# What a Copper Chaperone Asks of an Antibody

The target is a copper chaperone from the Terrabacteria group, possibly one domain of the full protein.

Target sequence: MIQTTIHIDGMMCGMCEAHINDAIRKAFSVKKVSASHGKGTAVVLSEEPLDESQLKHIIDETGYTFVSAQVGEPRKRFLGLF

Starting antibody, with heavy-chain residues marked H:, light-chain residues marked L:, and each chain numbered straight along its sequence: VH: QVQLVQSGAEVKKPGSSVKVSCKASGGTFRNRTISWVRQAPGQGLEWMGWIIRKAGMTNYAQKFQGRVIITADESSNTAYMELNSLKSEDTAVYYCAKPRYYRYDGYLTSNGTGFGIWGQGTMVTVSS VL: DIVLTQTPLSLPVSLGDQASISCRSSQSLVDSHGDTRLHWYLQKPGQSPKLLIYKVSNRDSGVPDRFSGSGSGTDFTLKISRVEAEDLGVYFCSQVSDDGIVTFGAGTKLELK

The two are predicted to dock like this:
């Protein structure tokens, strides 16, 4: 299980979050995705790494802007444990 | 640094329309949002709406729904605010505004940080 | 829409005084991600508004540390520890909802006695 944190510019509201979440779900096999317009991030939980150039393409096509992505171990808070 | 430069002052008659421009220059085009805020003489700030350019998404304050149209030209980094059916109470300074970049958790971001960059304002006077 | 109520509407001070401005929202400003998008602006006479504090307590670049923001939920405060002449003007609080709707408080005029 891998956590990918994606930094995205230009989200202004919950509809922007839904737009990003849907684009990621359509393009990749993911366990969980949660975009936050206030933080400017989308956090993705997946079994396999997400290809960064595909990720950039998908995000940029939405009209928001891909900034960067970091891959790491899932944070307890994001896994929804408990 | 990003600068927002607005079109010049306008005098309009009731029932007409005004279209104010706001050009972004001198910085990155990464955040594609622009917001419009107005201020009647001696009054407070009143948000009108915003646009996310390439995404084509707009959001308007309920008060202006049906009278305001916010558009953008991606190639020129320019946003426009058109207000229709002008009334004397629409006399105000109209500002465009956008977020500034800040370092947050090791990364530069402009999300959720308020309006750090403001245009100089455009006075629109509506009189008979 | 979320209503922001500022108190006082006028705050007469002497230079060197501590000043405190309140902003109360009609509902909690904490979103489902734990973010609170409550901001403070200063507008000096004849100028565009300028961002002072974003997300409750974060000072914008170049804002002196005599400005501090605090609060949570529905109650927020801007404090100035030692008022200087350049601090005079109208202070606005602002919020951005999950729907992307922006509202402002009516403003608090900080002015000399």
């Amino acid at each position: 299980m891998i956590q990918t944190t994606i930094h995205i510019d230009g989200m202004m509201c919950g509809m922007c979050e839904a737009h990003i979440n849907d684009a990621i779900r359509k393009a990749f096999s993911v366990k969980k995705v949660s975009a936050s317009h206030g933080k400017g991030t989308a956090v993705v939980l997946s079994e396999e790494p997400l290809d960064e150039s595909q990720l950039k393409h998908i995000i940029d096509e939405t009209g928001y802007t891909f900034v960067s992505a970091q891959v790491g171990e899932p944070r307890k808070r994001f896994l929804g444990l408990f | 640094q990003v600068q927002l430069v607005q079109s010049g002052a306008e005098v309009k008659k009731p029932g007409s329309s005004v279209k104010v421009s706001c050009k972004a220059s001198g910085g990155t085009f990464r955040n594609r949002t622009i917001s419009w805020v107005r201020q009647a003489p001696g009054q407070g700030l009143e948000w009108m709406g915003w646009i996310i350019r390439k995404a084509g998404m707009t959001n308007y304050a309920q008060k202006f729904q049906g009278r305001v149209i916010i558009t953008a030209d991606e190639s020129s980094n320019t946003a426009y605010m058109e207000l229709n059916s002008l009334k004397s109470e629409d006399t105000a300074v109209y500002y465009c505004a956008k977020p500034r970049y800040y370092r947050y958790d090791g990364y530069l971001t402009s999300n959720g940080t308020g309006f750090g960059i403001w245009g100089q304002g455009t006075m629109v006077t509506v009189s008979s | 829409d979320i209503v922001l109520t500022q108190t006082p509407l006028s705050l007469p001070v002497s230079l060197g005084d501590q000043a405190s401005i309140s902003c109360r929202s009609s509902q909690s400003l904490v979103d489902s991600h734990g973010d609170t998008r409550l901001h403070w602006y200063l507008q000096k006479p004849g100028q565009s508004p300028k961002l002072l504090i974003y997300k409750v307590s974060n000072r914008d670049s170049g804002v002196p540390d005599r400005f501090s923001g605090s609060g949570s939920g529905t109650d927020f405060t801007l404090k100035i520890s030692r008022v200087e002449a350049e601090d005079l003007g109208v202070y606005f609080c602002s919020q951005v909802s999950d729907d992307g709707i922006v509202t402002f408080g009516a403003g608090t005029k900080l002015e000399l006695k």

Every structure, and every rise, fall or tie in the rankings below, is a computed estimate rather than a laboratory measurement, so whether any of these antibodies really binds is unknown.

## R to H at H:30 and R to T at H:32

What happens when two arginines leave CDR-H1, the first binding loop of the heavy chain? The mutant ranks worse than the parent, which stays in place. In the parent, H:R30 forms a salt bridge with the target's D9, rests against D9, T65 and V67, and makes a backbone hydrogen bond to T65. H:R32 adds a hydrogen bond to T65. Neither replacement is placed reliably by the model. Losing positive charge beside acidic D9 may be part of the cost, but the two mutations came together and cannot be separated.

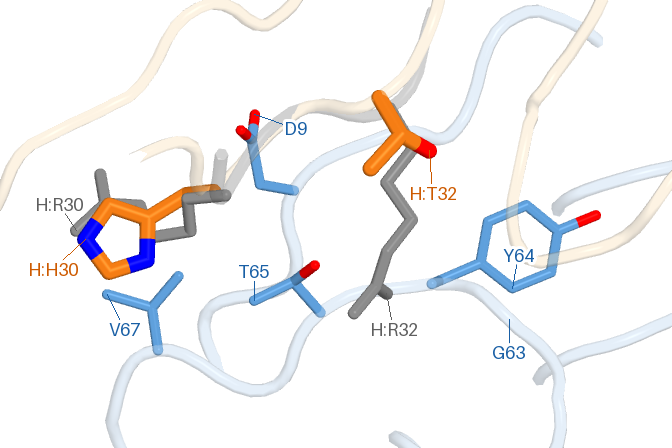
In this close-up of R to H at H:30 and R to T at H:32, the old side chains are gray, the new ones orange, and the target's D9, G63, Y64, T65 and V67 blue. Each close-up shows one of several predicted models, with close polar atoms joined by dashes; the description keeps to bonds found in a majority of the models.

## S to L at H:110 and D to E at L:99

Can a serine in CDR-H3 become a leucine while an aspartate in CDR-L3 grows slightly longer? This mutant is predicted to be strongly deleterious, and the parent remains. H:S110 hydrogen-bonds to the target's D9, whereas L:D99 has only a marginal contact with C13. Neither new side chain has a trustworthy position. Leucine cannot hydrogen-bond through its side chain, which plausibly hurts next to a charged aspartate, though the change at L:99 may contribute too.

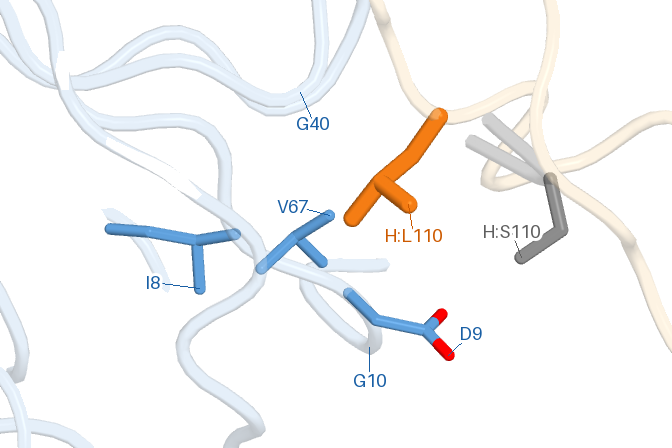
S to L at H:110, shown with the target's I8, D9, G10, G40 and V67.

## T to V at H:33 and R to P at H:53

What if CDR-H1 trades a threonine for a similarly sized but nonpolar valine, while CDR-H2 swaps an arginine for proline? Predicted affinity is higher, and this mutant becomes the parent. H:T33 touches the target's G10 and M12; H:V33 keeps only M12. Position H:53 has no lasting target contact before or after. Elsewhere, H:M57 now also reaches C16. A nonpolar valine suits the nonpolar side chain of M12, which may help, but the share owed to proline is unknown.

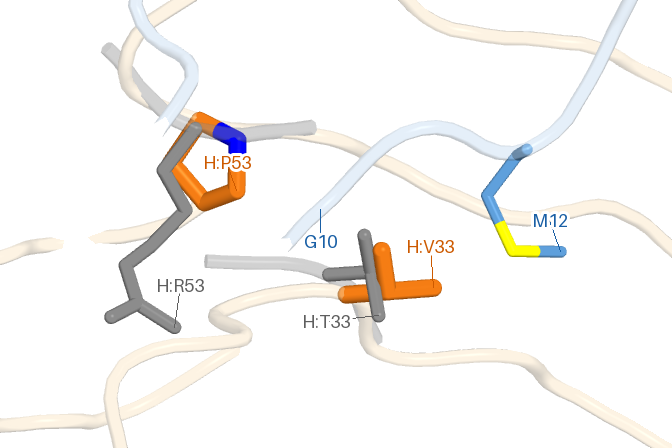
T to V at H:33 and R to P at H:53, shown with the target's G10 and M12.

## D to L at L:35 and R to N at L:37

Does CDR-L1 need its charged side chains? With both of these replaced, the mutant ranks worse, and the parent is kept. L:D35 has a salt bridge with the target's K39, a hydrogen bond to S36 and contact with G38. L:L35 still lies against G38 and K39, but without the polar bonds. L:R37 hydrogen-bonds to H37 and lies against it, while L:N37 hardly reaches it. L:H33 also loses its backbone hydrogen bond to K39. An uncharged leucine cannot answer the lysine's charge, a likely but unproven part of the loss.

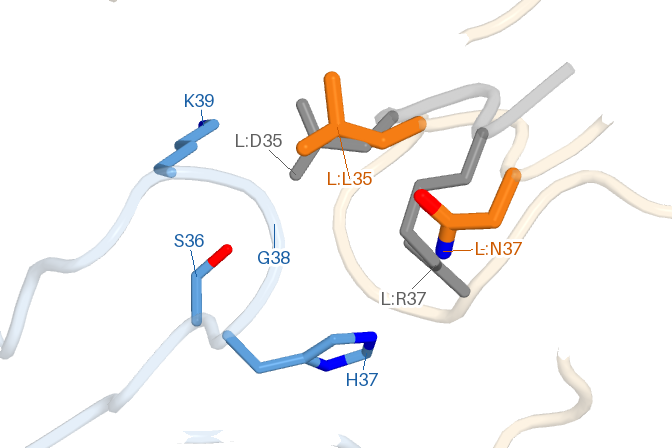
D to L at L:35 and R to N at L:37, shown with the target's S36, H37, G38 and K39.

## I to H at H:52 and H to Y at L:33

How would the interface take a histidine for an isoleucine in CDR-H2, along with a tyrosine for a histidine in CDR-L1? The mutant ranks far worse, so the parent carries on. H:I52 sits against the target's M12 and Y64. L:H33 hydrogen-bonds to the backbone of A35, touches S36, and makes a backbone hydrogen bond to K39. The model places neither newcomer with confidence. Histidine is more polar than isoleucine and probably a poorer partner for M12, but the pair does not show which mutation costs more.

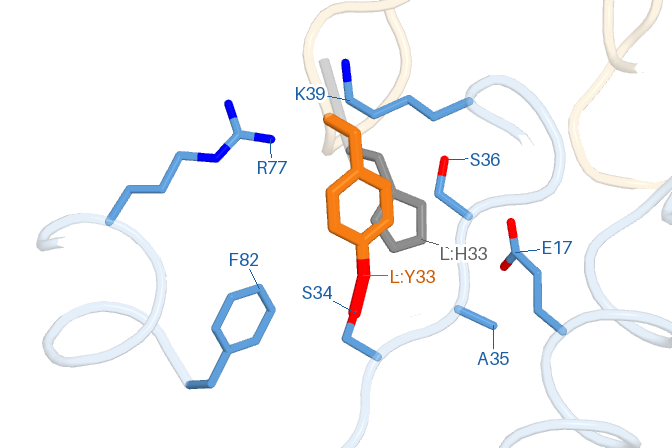
H to Y at L:33, shown with the target's E17, S34, A35, S36, K39, R77 and F82.

## Y to E at H:101 and D to S at L:35

Suppose a tyrosine in CDR-H3 turns acidic while CDR-L1 gives up its aspartate. Does the design suffer? The pair is predicted to be neutral, and the parent is retained. H:Y101 hydrogen-bonds to the target's D9; H:E101 instead puts a second negative charge near it. L:S35 keeps contact with G38 but not the hydrogen bond to S36 or the salt bridge with K39. L:H33 loses its hydrogen bonds to A35 and K39, and L:R37 its packing against H37. In return, H:K54 touches E61, H:N111 makes a backbone hydrogen bond to D9, and L:D98 hydrogen-bonds to H37. These gains may offset the losses.

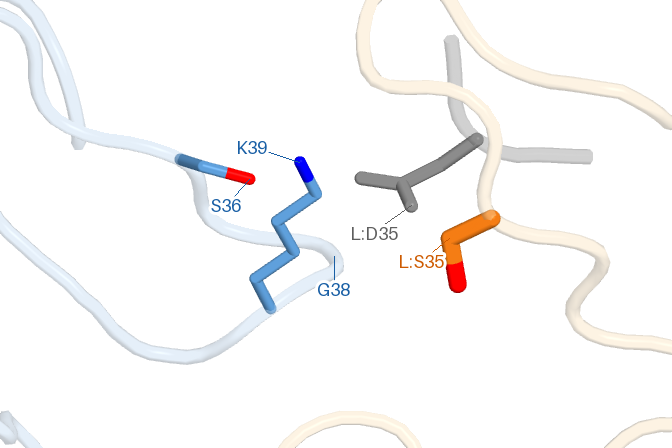
D to S at L:35, shown with the target's S36, G38 and K39.

## I to L at H:52 and K to Y at H:54

Is leucine, isoleucine's close relative, good enough in CDR-H2 if a nearby lysine also becomes tyrosine? Predicted affinity is lower, and the parent holds its place. H:I52 touches the target's M12 and Y64, while H:L52 touches only M12. Position H:54 lies against G63 with either side chain. The lost Y64 contact is the visible difference, suggesting that side-chain shape matters at H:52, although the tyrosine could also be at fault.

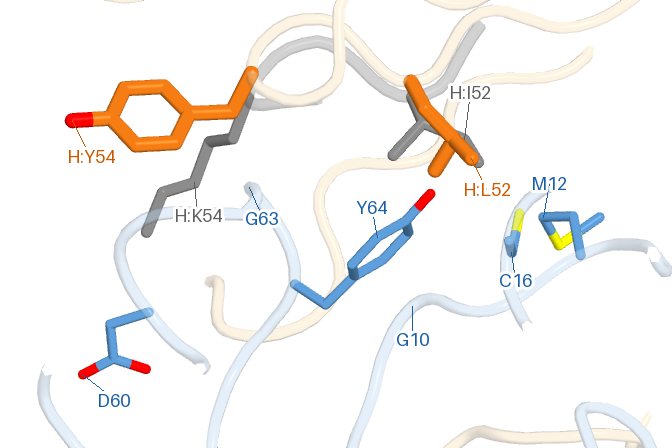
I to L at H:52 and K to Y at H:54, shown with the target's G10, M12, C16, D60, G63 and Y64.

## Y to L at H:107 and R to N at L:37

What does a CDR-H3 tyrosine offer that leucine does not, when asparagine again replaces the arginine at L:37? This mutant ranks worse, leaving the parent unchanged. H:Y107 lies against the target's H7 and V67, and H:L107 keeps no lasting contact. L:N37 only grazes H37 and G38, where L:R37 both touches and hydrogen-bonds to H37. A new hydrogen bond from H:R32 to T65 does not rescue the ranking. Leucine lacks tyrosine's aromatic ring, which may matter here, but both sites lose contact.

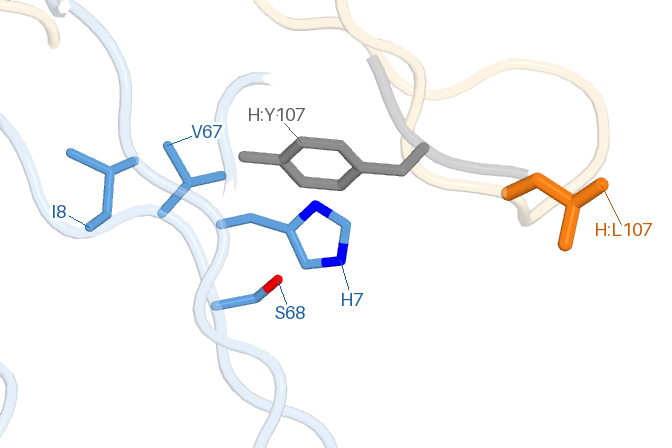
Y to L at H:107, shown with the target's H7, I8, V67 and S68.

## V to Y at H:33 and M to T at H:57

If valine serves at H:33, would a large aromatic side chain serve too, with CDR-H2's methionine cut to threonine? The mutant is predicted to be strongly deleterious, and the parent survives. H:V33 rests on the target's M12, and H:M57 covers M15, C16 and H19. Neither replacement settles into a dependable position. Tyrosine is much bulkier than valine and may not fit, while threonine is smaller and more polar than methionine; the blame cannot be divided.

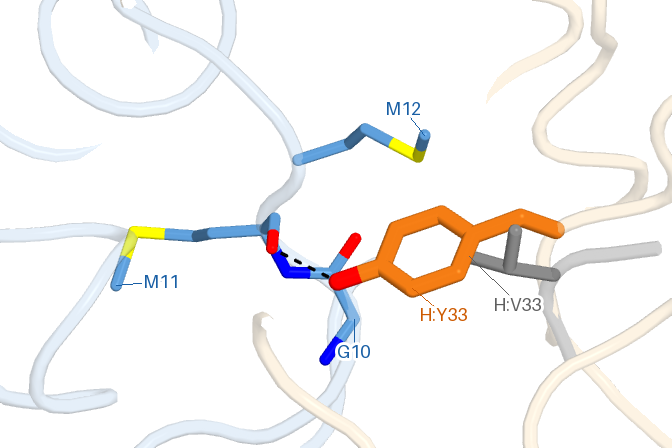
V to Y at H:33, shown with the target's G10, M11 and M12.

## D to S at L:98

What does the aspartate in CDR-L3 contribute, tested here on its own? With serine instead, the mutant ranks far worse, and the parent stays. L:D98 makes a backbone-to-backbone hydrogen bond with the target's G14. The model cannot place L:S98 reliably. Since a backbone bond does not require a particular side chain, the contacts do not explain so large a drop.

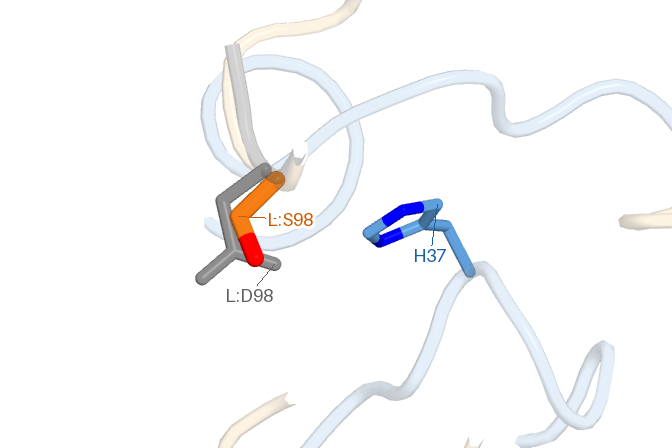
D to S at L:98, shown with the target's H37.

## A to P at H:55 and Y to R at H:101

Can CDR-H2 accept a proline at H:55 while CDR-H3 gains a positive charge at H:101? Predicted affinity is far lower, and the parent is untouched. H:A55 sits against the target's Y64, and H:Y101 hydrogen-bonds to D9. Both replacements are left without a dependable position. Arginine's charge should suit acidic D9, so charge alone does not account for the result. Proline's rigidity may disturb the loop, but this pair cannot prove it.

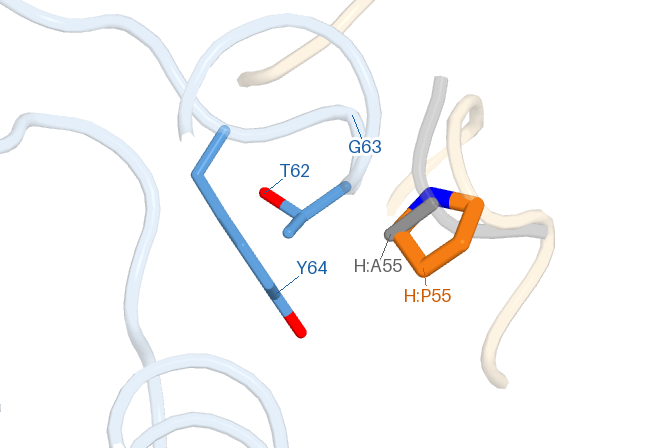
A to P at H:55, shown with the target's T62, G63 and Y64.

## I to F at H:52 and N to S at H:111

Would a larger nonpolar side chain work at H:52, alongside a shorter polar one at H:111 in CDR-H3? The answer is a much worse ranking, and no change of parent. H:I52 contacts the target's M12 and Y64. H:N111 hydrogen-bonds to D9 and to the backbone of I8, G10 and M11, and also lies against G40. Neither new residue is modelled with confidence. Serine is smaller than asparagine and may not sustain so many bonds, though phenylalanine's bulk could matter as well.

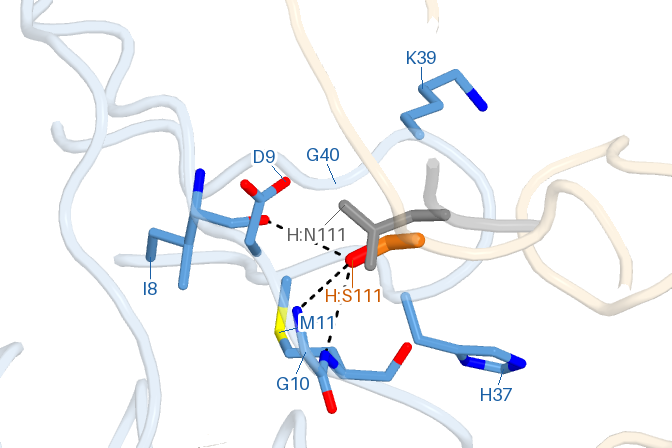
N to S at H:111, shown with the target's I8, D9, G10, M11, H37, K39 and G40.

## Y to P at H:101

What is the hydrogen bond from H:Y101 to the target's D9 worth? Replacing that tyrosine alone with proline is predicted to be neutral, so the parent remains. H:P101 has no lasting contact with the target, and the bond to D9 disappears. The bond therefore seems to add little to the predicted affinity.

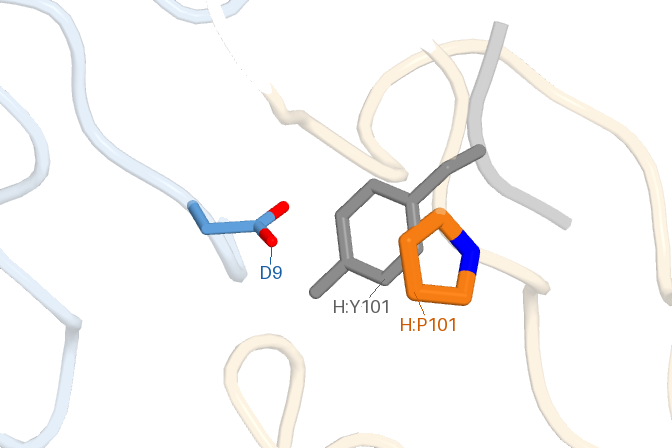
Y to P at H:101, shown with the target's D9.

## Y to P at H:101 and R to F at L:37

What if the same proline is joined by an aromatic residue in CDR-L1? This mutant ranks better and becomes the parent. L:R37 hydrogen-bonds to the target's H37 and lies against it; L:F37 gives up that bond but covers both H37 and G38. H:Y102 gains a hydrogen bond to the backbone of G38, H:Y104 reaches K39, and L:H33 hydrogen-bonds to E17, while L:D35 loses its contact with G38. Because the proline alone was neutral, the gain probably depends on phenylalanine, whose ring can stack on histidine's.

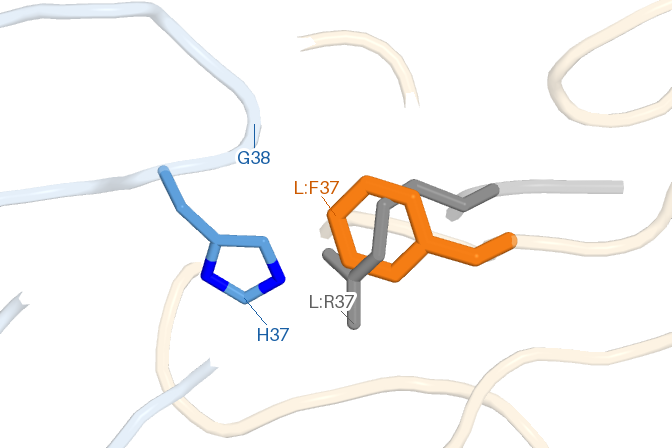
R to F at L:37, shown with the target's H37 and G38.

## K to N at H:54 and A to Q at H:55

Do extra hydrogen bonds in CDR-H2 make a better binder? Here the mutant ranks worse, and the parent is kept. H:K54 and H:A55 simply rest on the target's G63 and Y64. H:N54 adds a hydrogen bond to the backbone of G63, and H:Q55 adds bonds to H19, Y64 and the backbone of T62. The contact list looks richer, so it does not explain the loss. One possibility is that burying polar side chains costs more than the new bonds return.

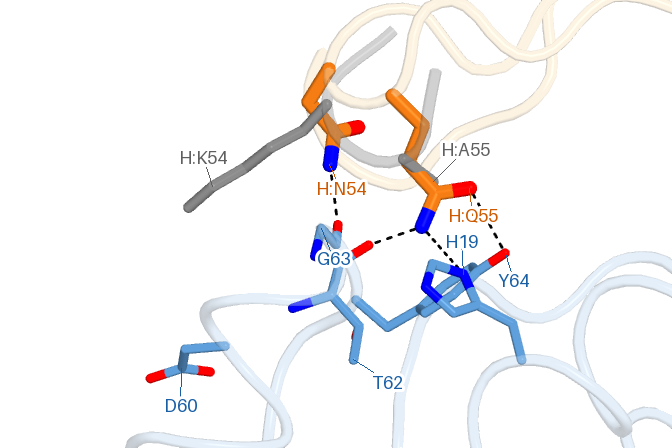
K to N at H:54 and A to Q at H:55, shown with the target's H19, D60, T62, G63 and Y64.

## D to S at L:98, in the new parent

Does serine at L:98 fare any differently now that the parent carries H:P101 and L:F37? It does: the mutant ranks better and becomes the parent. The backbone-to-backbone hydrogen bond with the target's G14 persists, though H:Y102 loses its bond to the backbone of G38. L:D98 had been sitting near E17, another negative charge, so removing that repulsion may help. Why the same mutation failed earlier remains unclear.

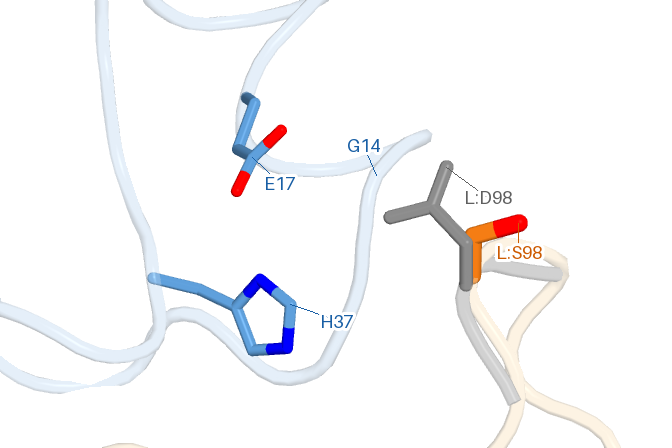
D to S at L:98, shown with the target's G14, E17 and H37.

## The best design and what this target wants

This last mutant is the best of the series. It ranks far better than the starting antibody, with a predicted interface of moderate confidence. It carries V33, P53 and P101 in H:, and F37 and S98 in L:.

Best design: VH: QVQLVQSGAEVKKPGSSVKVSCKASGGTFRNRVISWVRQAPGQGLEWMGWIIPKAGMTNYAQKFQGRVIITADESSNTAYMELNSLKSEDTAVYYCAKPRPYRYDGYLTSNGTGFGIWGQGTMVTVSS VL: DIVLTQTPLSLPVSLGDQASISCRSSQSLVDSHGDTFLHWYLQKPGQSPKLLIYKVSNRDSGVPDRFSGSGSGTDFTLKISRVEAEDLGVYFCSQVSSDGIVTFGAGTKLELK

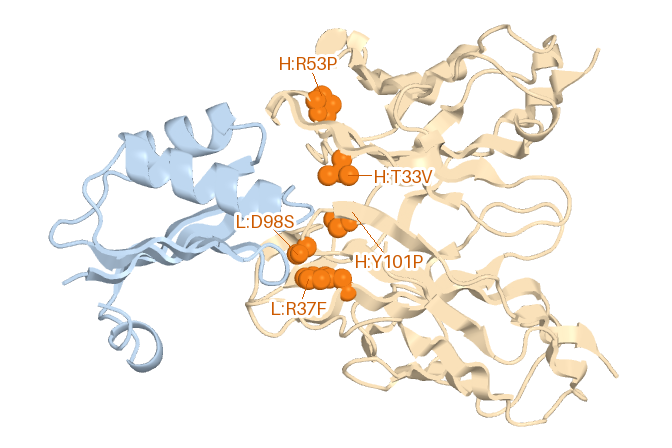
The whole complex, with the target pale blue, the antibody pale orange, and the side chains that differ from the start shown as orange spheres.

The predictions favor a nonpolar center around the target's M12, where H:V33, H:W50, H:I52 and H:F115 gather and H:M57 extends the surface to M15, C16 and H19. Isoleucine looks best at H:52: histidine, leucine and phenylalanine all lost there, though always with a partner mutation. At H:33, small and nonpolar is favored over a bulky tyrosine. H:K54 and H:A55 are best left alone, since every pair that altered them ranked worse.

Along the target's D9 to G10 stretch, polar H:S110 and H:N111 appear worth keeping, and H:Y107 favors an aromatic residue near H7 and Q70. H:101 is forgiving: proline was neutral alone, and glutamate was neutral in a pair.

In the light chain, L:37 favors an aromatic ring over H37 and G38, whereas asparagine lost in both its pairs. L:H33 looks valuable for its several hydrogen bonds. L:D35 suits K39 by charge, yet serine was tolerated there in one pair. L:98 depends on its surroundings, so serine is favored only alongside the later changes.

The main things to avoid are polar or misshapen side chains against M12, and extra negative charge near E17. A longer list of hydrogen bonds is not, by itself, a sign of a better design.